# A nanobody against a UPF0223 family protein

Target, a UPF0223 family protein from Lactobacillaceae: MKKENNNYEYPIDYDWSTEEITNIIKFYNVIEEAYEGGVDKNKLLSAYNDFRKIVPMKMDQNNLSKRFETESGYSIYKVIKAAQGATIEYIKF

Starting binder, a nanobody of 124 residues: QVKLEESGGGSVQTGGSLRLTCAASGRTSSIKAMGWFRQAPGKEREFVSGILRRSGSTGYADSVKGRFTISRDNAKNTVDLQMNSLKPEDTAIYYCAASDISVVTVNDEFYNYWGQGTQVTVSS

Predicted complex (target, then binder):
């Protein structure tokens, strides 16, 4: 599935339900917000929690993050790690 | 290349005050956040305080809230840490740190530039 404003594809497992795919894309969107215009850390961490419920295994999370970074140039790991330690609600990479 | 130099360290008695200054030089236009970490003997380096250069928004470790105040002077490329009501547990080497992203976080991996450190010793 392609991002509307940049021509790259989101890593999607098409065995997921429509609701699961929607939530995965919401997660990718908040990662993009962190790089592109800034994002509230609580919004970001909430989307991360929903992502983890859909993709509970760490190896699968890492695989999707690697594929997303290959396509977008954005590191999910760095964004989440910074947000978890952030002392201010605003995050901009 | 950014160079950070700390000054203002020293020895004081419990309840005393010190003011640390960090001066940045070199390619300072890339710096988006600055702050302070500290390391006591035998302990891991820990976040103390940080400030976003553009907005001036500040963050503090819980252990220093209400006692320490961070401020910046963007024209001089400096940040200061005013340390009041000092306690023996504040004894540490204090390091200035700077980041090229707009985040103030306890995770030191997000800070690209580091000073050499300045010793602060608080005696009973």
């Amino acid at each position: 599935m392609k991002k509307e404003n940049n021509n790259y594809e989101y890593p999607i497992d098409y065995d997921w339900s429509t609701e699961e795919i929607t939530n995965i894309i919401k997660f990718y969107n908040v990662i993009e917000e962190a790089y592109e215009g800034g994002v509230d850390k609580n919004k970001l961490l909430s989307a991360y929690n929903d992502f983890r419920k859909i993709v509970p295994m760490k190896m699968d999370q890492n695989n999707l993050s690697k594929r997303f970074e290959t396509e977008s140039g954005y590191s999910i790991y760095k964004v989440i790690k910074a947000a978890q330690g952030a002392t201010i609600e605003y995050i901009k990479f | 290349q950014v160079k950070l130099e700390e000054s203002g360290g020293g020895s004081v008695q419990t309840g005393g005050s010190l003011r640390l200054t960090c001066a940045a030089s070199g390619r300072t236009s890339s710096i988006k956040a600055m702050g302070w970490f500290r390391q006591a003997p035998g302990k891991e380096r820990e976040f103390v305080s940080g400030i976003l250069r553009r907005s001036g928004s500040t963050g503090y470790a819980d252990s220093v809230k209400g006692r320490f105040t961070i401020s910046r002077d963007n024209a001089k490329n400096t940040v200061d840490l005013q340390m009041n009501s000092l306690k023996p547990e504040d004894t540490a080497i204090y390091y200035c740190a700077a980041s090229d992203i707009s985040v103030v976080t306890v995770n030191d991996e997000f800070y690209n530039y580091w000073g050499q450190g300045t010793q602060v010793t608080v005696s009973s």

The site lies at the target's C-terminal end, where a helical stretch (Y77, K78, K81, A82, Q84, G85) leads into a loop (A86, T87, I88, Y90, I91, K92, F93). The binder meets it mainly through CDR3, with help from CDR2 and the framework. Numbering is sequential along each chain and follows no antibody scheme.

Nothing here was measured: every structure and every effect on binding is a computed prediction. Each mutant is made from, and compared with, the best design so far, called the template. All mutations are in the binder.

## CDR3 and the target helix

Q: What does T105V, in the middle of CDR3, do to the starting design?

A: Predicted binding is improved. T105 forms a hydrogen bond to the backbone of target G85, whereas V105 packs against target A82, G85 and A86. Valine keeps threonine's branched shape but replaces the hydroxyl with a methyl, and on this patch of small residues the nonpolar contact appears to be worth more than the hydrogen bond. This mutant becomes the template.

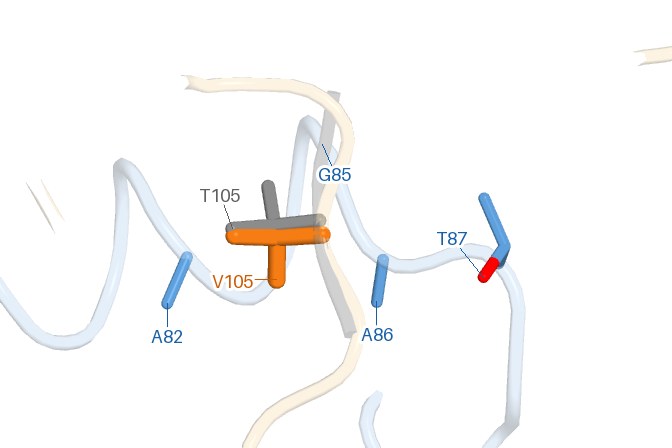
T105V beside target A82, G85, A86 and T87, with the old side chain gray, the new one orange and target residues blue. Here and below, any dashes link polar atoms that lie close in one sampled model; the description keeps to bonds found in a majority of the models.

Q: How does E109Y, further along CDR3, fare?

A: It is a much poorer predicted binder. In the template, E109 lies against target K81 and forms a salt bridge with it. Tyrosine cannot supply the negative charge, a likely reason why the mutant has no reliable placement on the target.

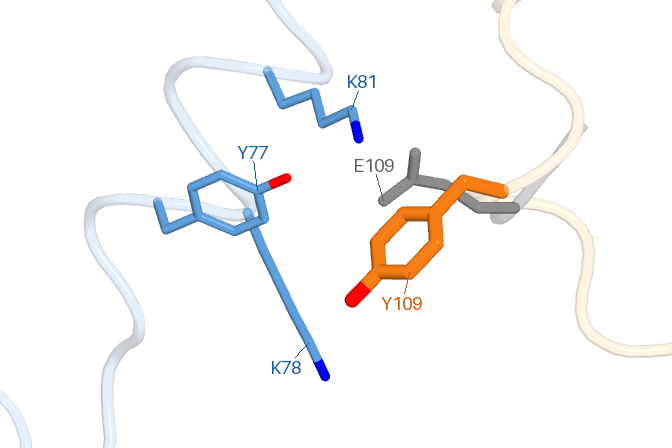
E109Y with target Y77, K78 and K81.

Q: What follows from D100R, near the start of CDR3?

A: Predicted binding is sharply reduced, and the model of the complex becomes uncertain. D100 has no consistent contact with the target, so contacts do not explain this. Reversing the charge might disturb the shape of CDR3 or be unfavorable near a lysine-rich site.

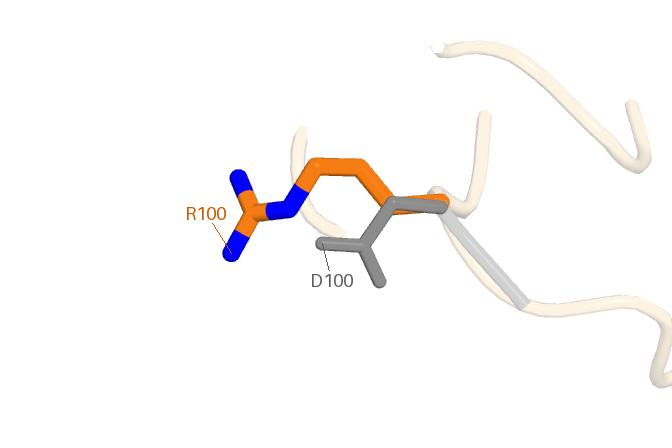
D100R, with no target residue close enough to be drawn.

Q: What is the effect of adding a hydroxyl with F110Y in CDR3?

A: Predicted binding falls steeply. F110 nestles among target K78, K81, A82 and F93, where the lysines' hydrocarbon stems can help form a nonpolar pocket. The tyrosine mutant cannot be positioned with confidence, which suggests that the pocket lacks either room or a partner for the hydroxyl.

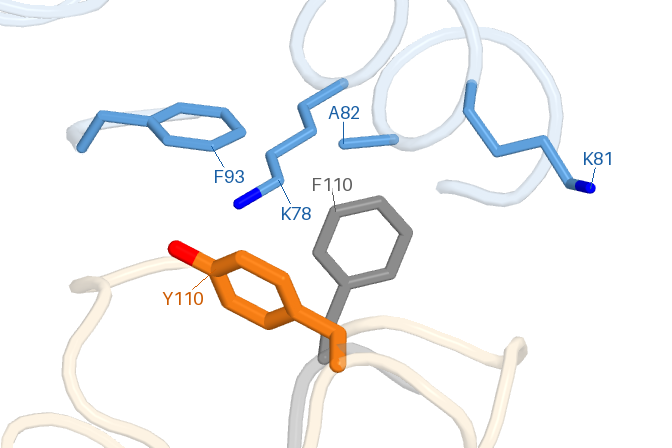
F110Y laid onto the template's pose, with target K78, K81, A82 and F93.

Q: How does N107F, also in CDR3, compare with the template?

A: It is a better predicted binder. N107 hydrogen-bonds to the backbone of target K81 in the starting design, but in the template it only grazes K81 and G85. F107 packs against both. Glycine has no side chain, so the ring probably covers exposed helix surface that asparagine leaves open. The template now carries T105V/N107F.

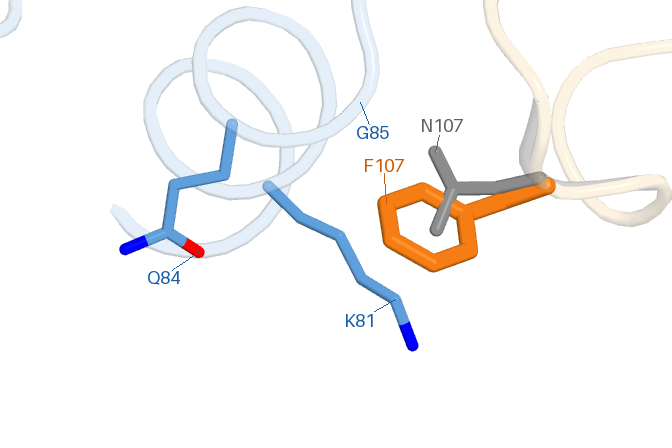
N107F with target K81, Q84 and G85.

Q: What happens with F110N?

A: Predicted binding is greatly reduced, with no dependable arrangement of the two chains. Asparagine is smaller than phenylalanine and polar, so it would presumably leave the space between the target helix and F93 poorly filled.

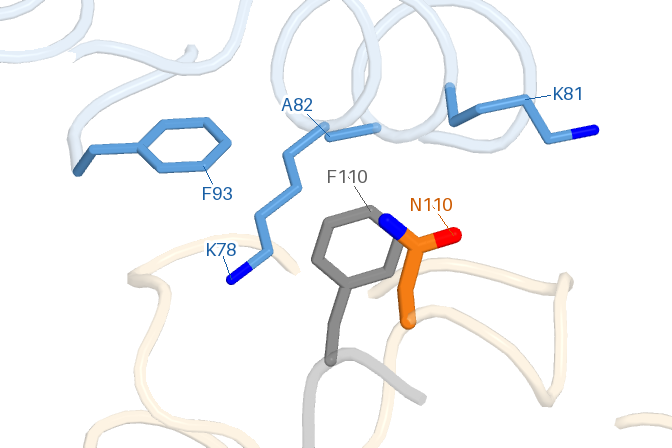
F110N with target K78, K81, A82 and F93.

## CDR2 and the target loop

Q: What does L52F in CDR2 do?

A: The mutant is a far poorer predicted binder. L52 rests against target I88, a pairing of aliphatic side chains. Phenylalanine is also nonpolar, but its larger, flat ring may not fit the same space, and no convincing complex emerges.

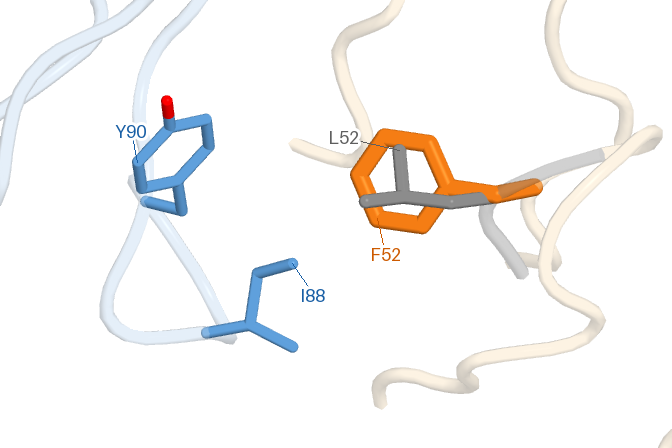
L52F with target I88 and Y90.

## The CDR3 face beside K81

Q: How does E109Y fare now that the template contains F107?

A: Predicted binding is again strongly reduced, and the binder's placement is uncertain. E109 still packs on target K81 and pairs with its charge in this template. The neighboring F107 evidently does not make up for replacing the glutamate.

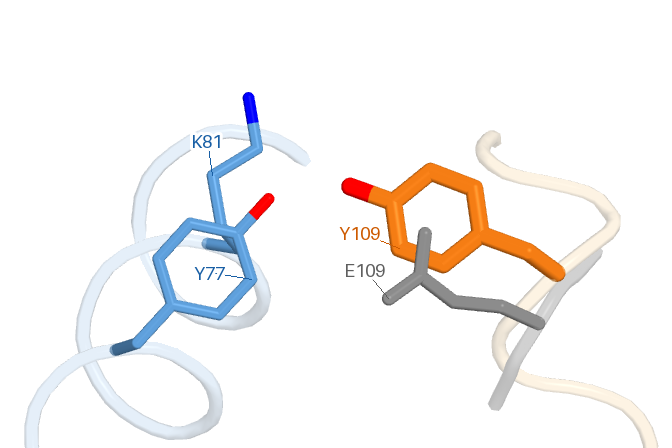
E109Y with target Y77 and K81.

Q: What is the result of F107S?

A: Predicted binding drops heavily, leaving no trustworthy model of the complex. Serine is too short to reproduce the ring's packing on target K81 and G85. Phenylalanine outperforms both asparagine and serine here, consistent with a preference for broad nonpolar cover.

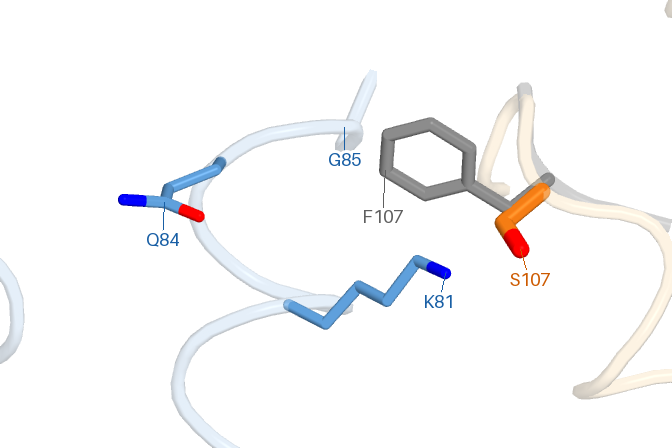
F107S with target K81, Q84 and G85.

## The target loop and the F93 pocket

Q: How does shortening the CDR2 side chain with L52V turn out?

A: This is a much poorer predicted binder. Where L52 packs against target I88, V52 only brushes it. Elsewhere, binder V103 gains contact with target I91, while binder V105 loses contact with target A86. With phenylalanine also disfavored, position 52 seems to need leucine's particular reach and shape.

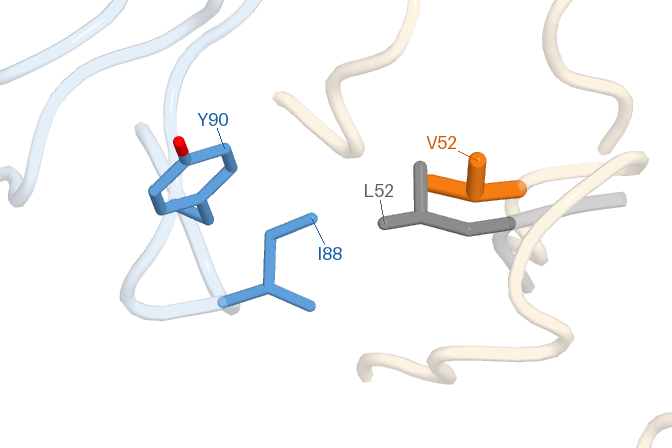
L52V with target I88 and Y90.

Q: What does F110S do?

A: It greatly reduces predicted binding, and the complex is no longer modelled with confidence. Serine removes the whole ring that lies against target K78, K81, A82 and F93, probably leaving a cavity.

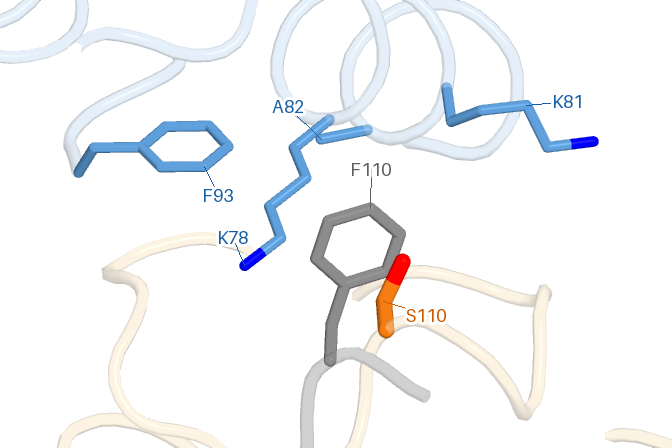
F110S with target K78, K81, A82 and F93.

Q: What comes of G59D in CDR2?

A: Predicted binding is reduced by a wide margin. G59 makes only glancing contact with target T87 and I88, and the aspartate mutant has no well-defined position on the target. Glycine may be useful because it leaves room for the target loop to approach.

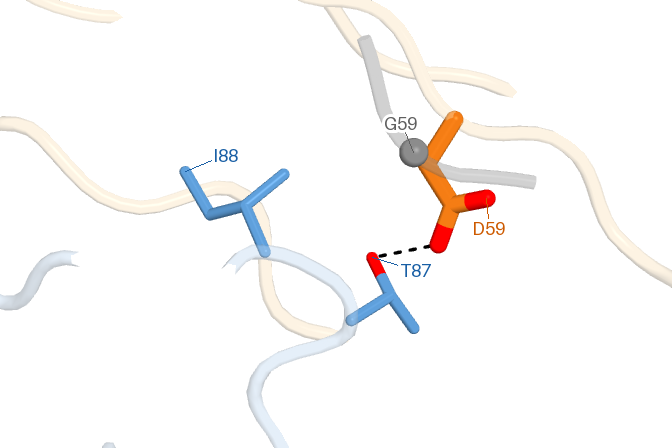
G59D with target T87 and I88.

Q: And G59E, with the same charge on a longer side chain?

A: It too is a far poorer predicted binder, with an uncertain placement. The extra length might let the charge swing away from target T87 and I88, but glutamate still adds bulk where glycine has none.

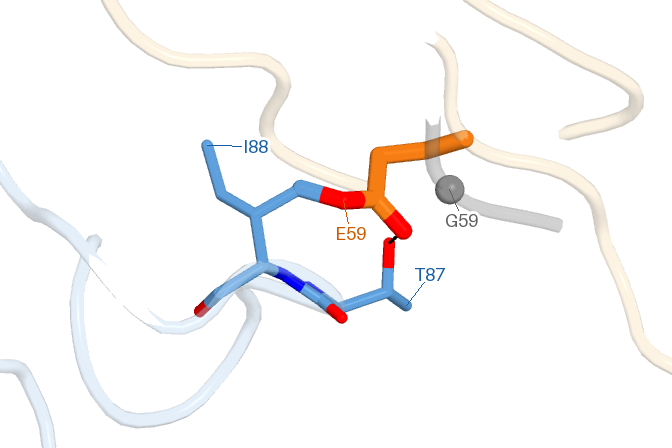
G59E with target T87 and I88.

Q: How does F110H, another aromatic ring, compare?

A: Predicted binding is much reduced, and no reliable complex is found. Histidine is flat, but smaller and more polar than phenylalanine. Aromatic character alone appears insufficient against target A82, F93 and the stems of K78 and K81.

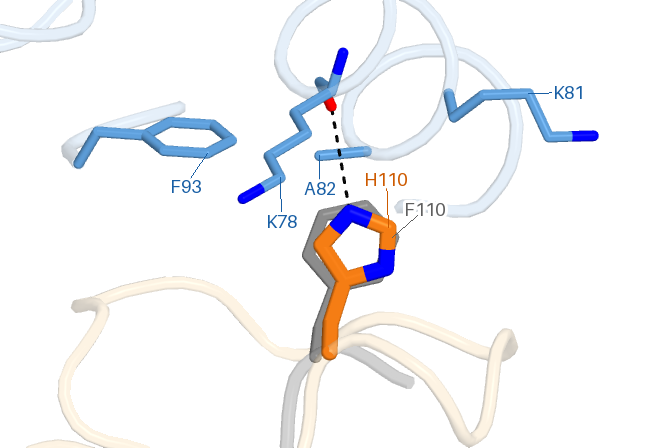
F110H with target K78, K81, A82 and F93.

## Along the helix from K81 to G85

Q: What is the effect of the charge reversal E109R?

A: Predicted binding suffers a large loss, and the binder's position is unresolved. Arginine replaces the salt-bridge partner of target K81 with a like charge. Repulsion may contribute, but neutral tyrosine is also strongly disfavored, so the missing negative charge is the simpler shared explanation.

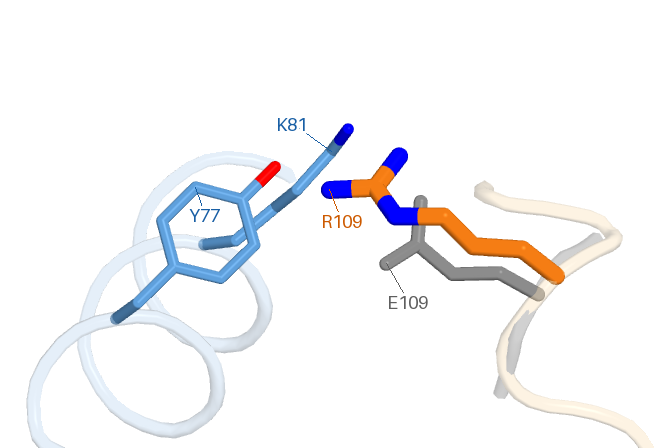
E109R laid onto the template's pose, with target Y77 and K81.

Q: How does V105Y fare?

A: It is a much poorer predicted binder. V105 fits against target A82, G85 and A86, where the helix gives way to the loop. Tyrosine is probably too bulky for so close an approach, and the mutant yields no credible complex.

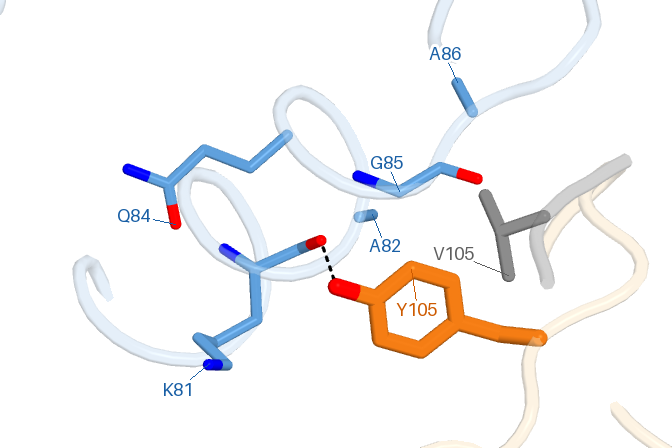
V105Y with target K81, A82, Q84, G85 and A86.

Q: What happens with F110Q?

A: Predicted binding is severely reduced, with no firm placement on the target. Glutamine reaches further than asparagine or serine, but offers a polar amide to the pocket beside target F93. Every replacement tried at 110 is more polar than phenylalanine, which may be their common drawback.

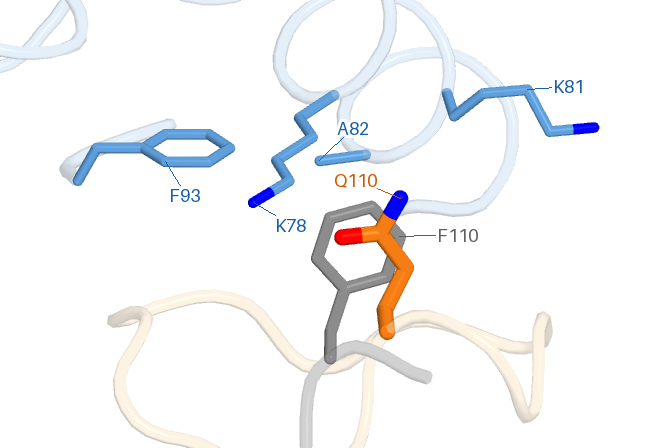
F110Q with target K78, K81, A82 and F93.

Q: What does V105H do?

A: Predicted binding declines sharply, and the modelled complex is unreliable. Histidine brings a polar ring to the spot where valine meets target A82, G85 and A86. Valine's advantage over threonine, tyrosine and histidine suggests that this position favors a side chain both compact and nonpolar.

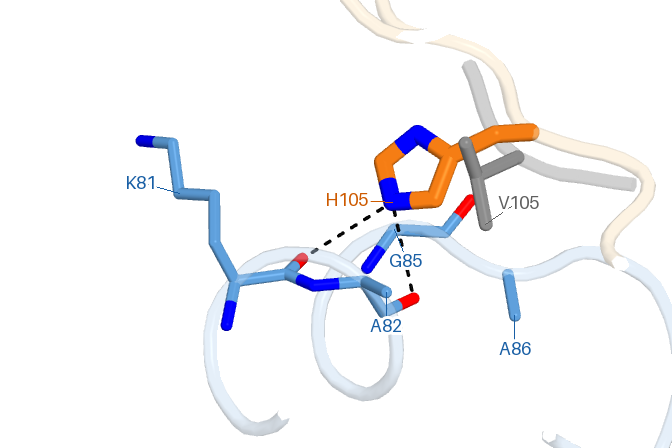
V105H with target K81, A82, G85 and A86.

## CDR2 beside T87 and I88

Q: How does G59Q, with an uncharged side chain, compare?

A: Like the acidic mutants, it is a far poorer predicted binder and cannot be placed confidently. Charge alone therefore seems not to be the problem. Crowding near target T87 and I88, or a need for glycine's backbone flexibility, would fit all the replacements tried.

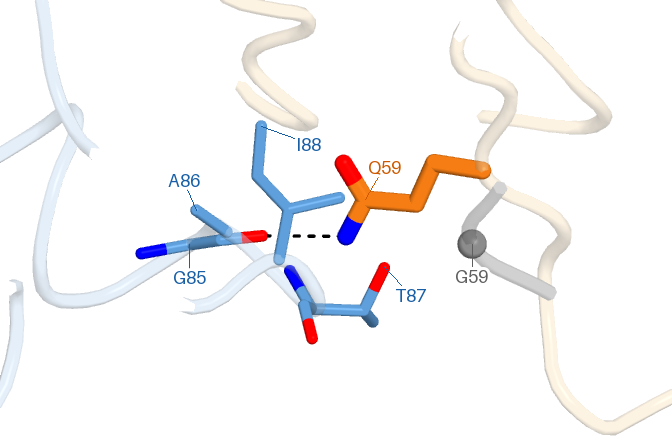
G59Q with target G85, A86, T87 and I88.

## What the target wants from a binder

The best design is T105V/N107F, a far better predicted binder than the starting nanobody, with a confidently modelled interface.

Its sequence: QVKLEESGGGSVQTGGSLRLTCAASGRTSSIKAMGWFRQAPGKEREFVSGILRRSGSTGYADSVKGRFTISRDNAKNTVDLQMNSLKPEDTAIYYCAASDISVVVVFDEFYNYWGQGTQVTVSS

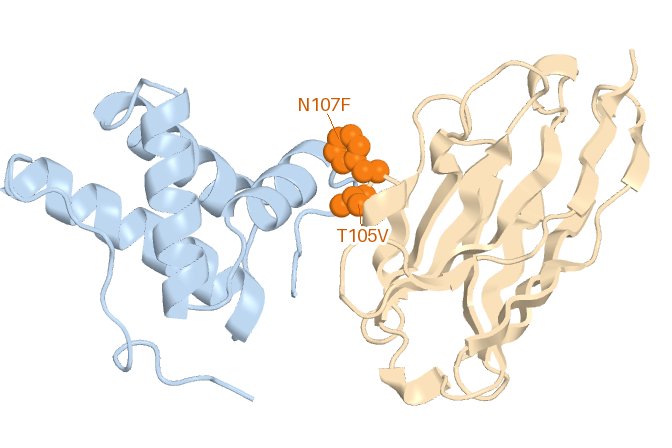
The whole final complex, with the target pale blue, the binder pale orange and the side chains that differ from the start as orange spheres.

Along the target helix, the predictions favor closely fitted nonpolar side chains: compact valine at binder position 105 against A82, G85 and A86, phenylalanine at 107 over K81 and G85, and phenylalanine at 110 among K78, K81, A82 and F93. They also favor glutamate at 109 to pair with target K81. Near target T87 and I88, the preferred binder residues are leucine at 52 and glycine at 59. Binder D100 fares far better than arginine despite having no steady contact.

The modelled interface also rests on backbone hydrogen bonds from binder S102, V104 and V106 to target K92, T87 and G85, respectively. Binder F47 packs on target T87, and binder I101 on target F93. These positions were not mutated, so their side-chain preferences remain untested.

The predictions argue against polar groups at 110, large rings at 105, small polar residues at 107, losing the acid at 109, a larger or smaller residue at 52, and added bulk at 59.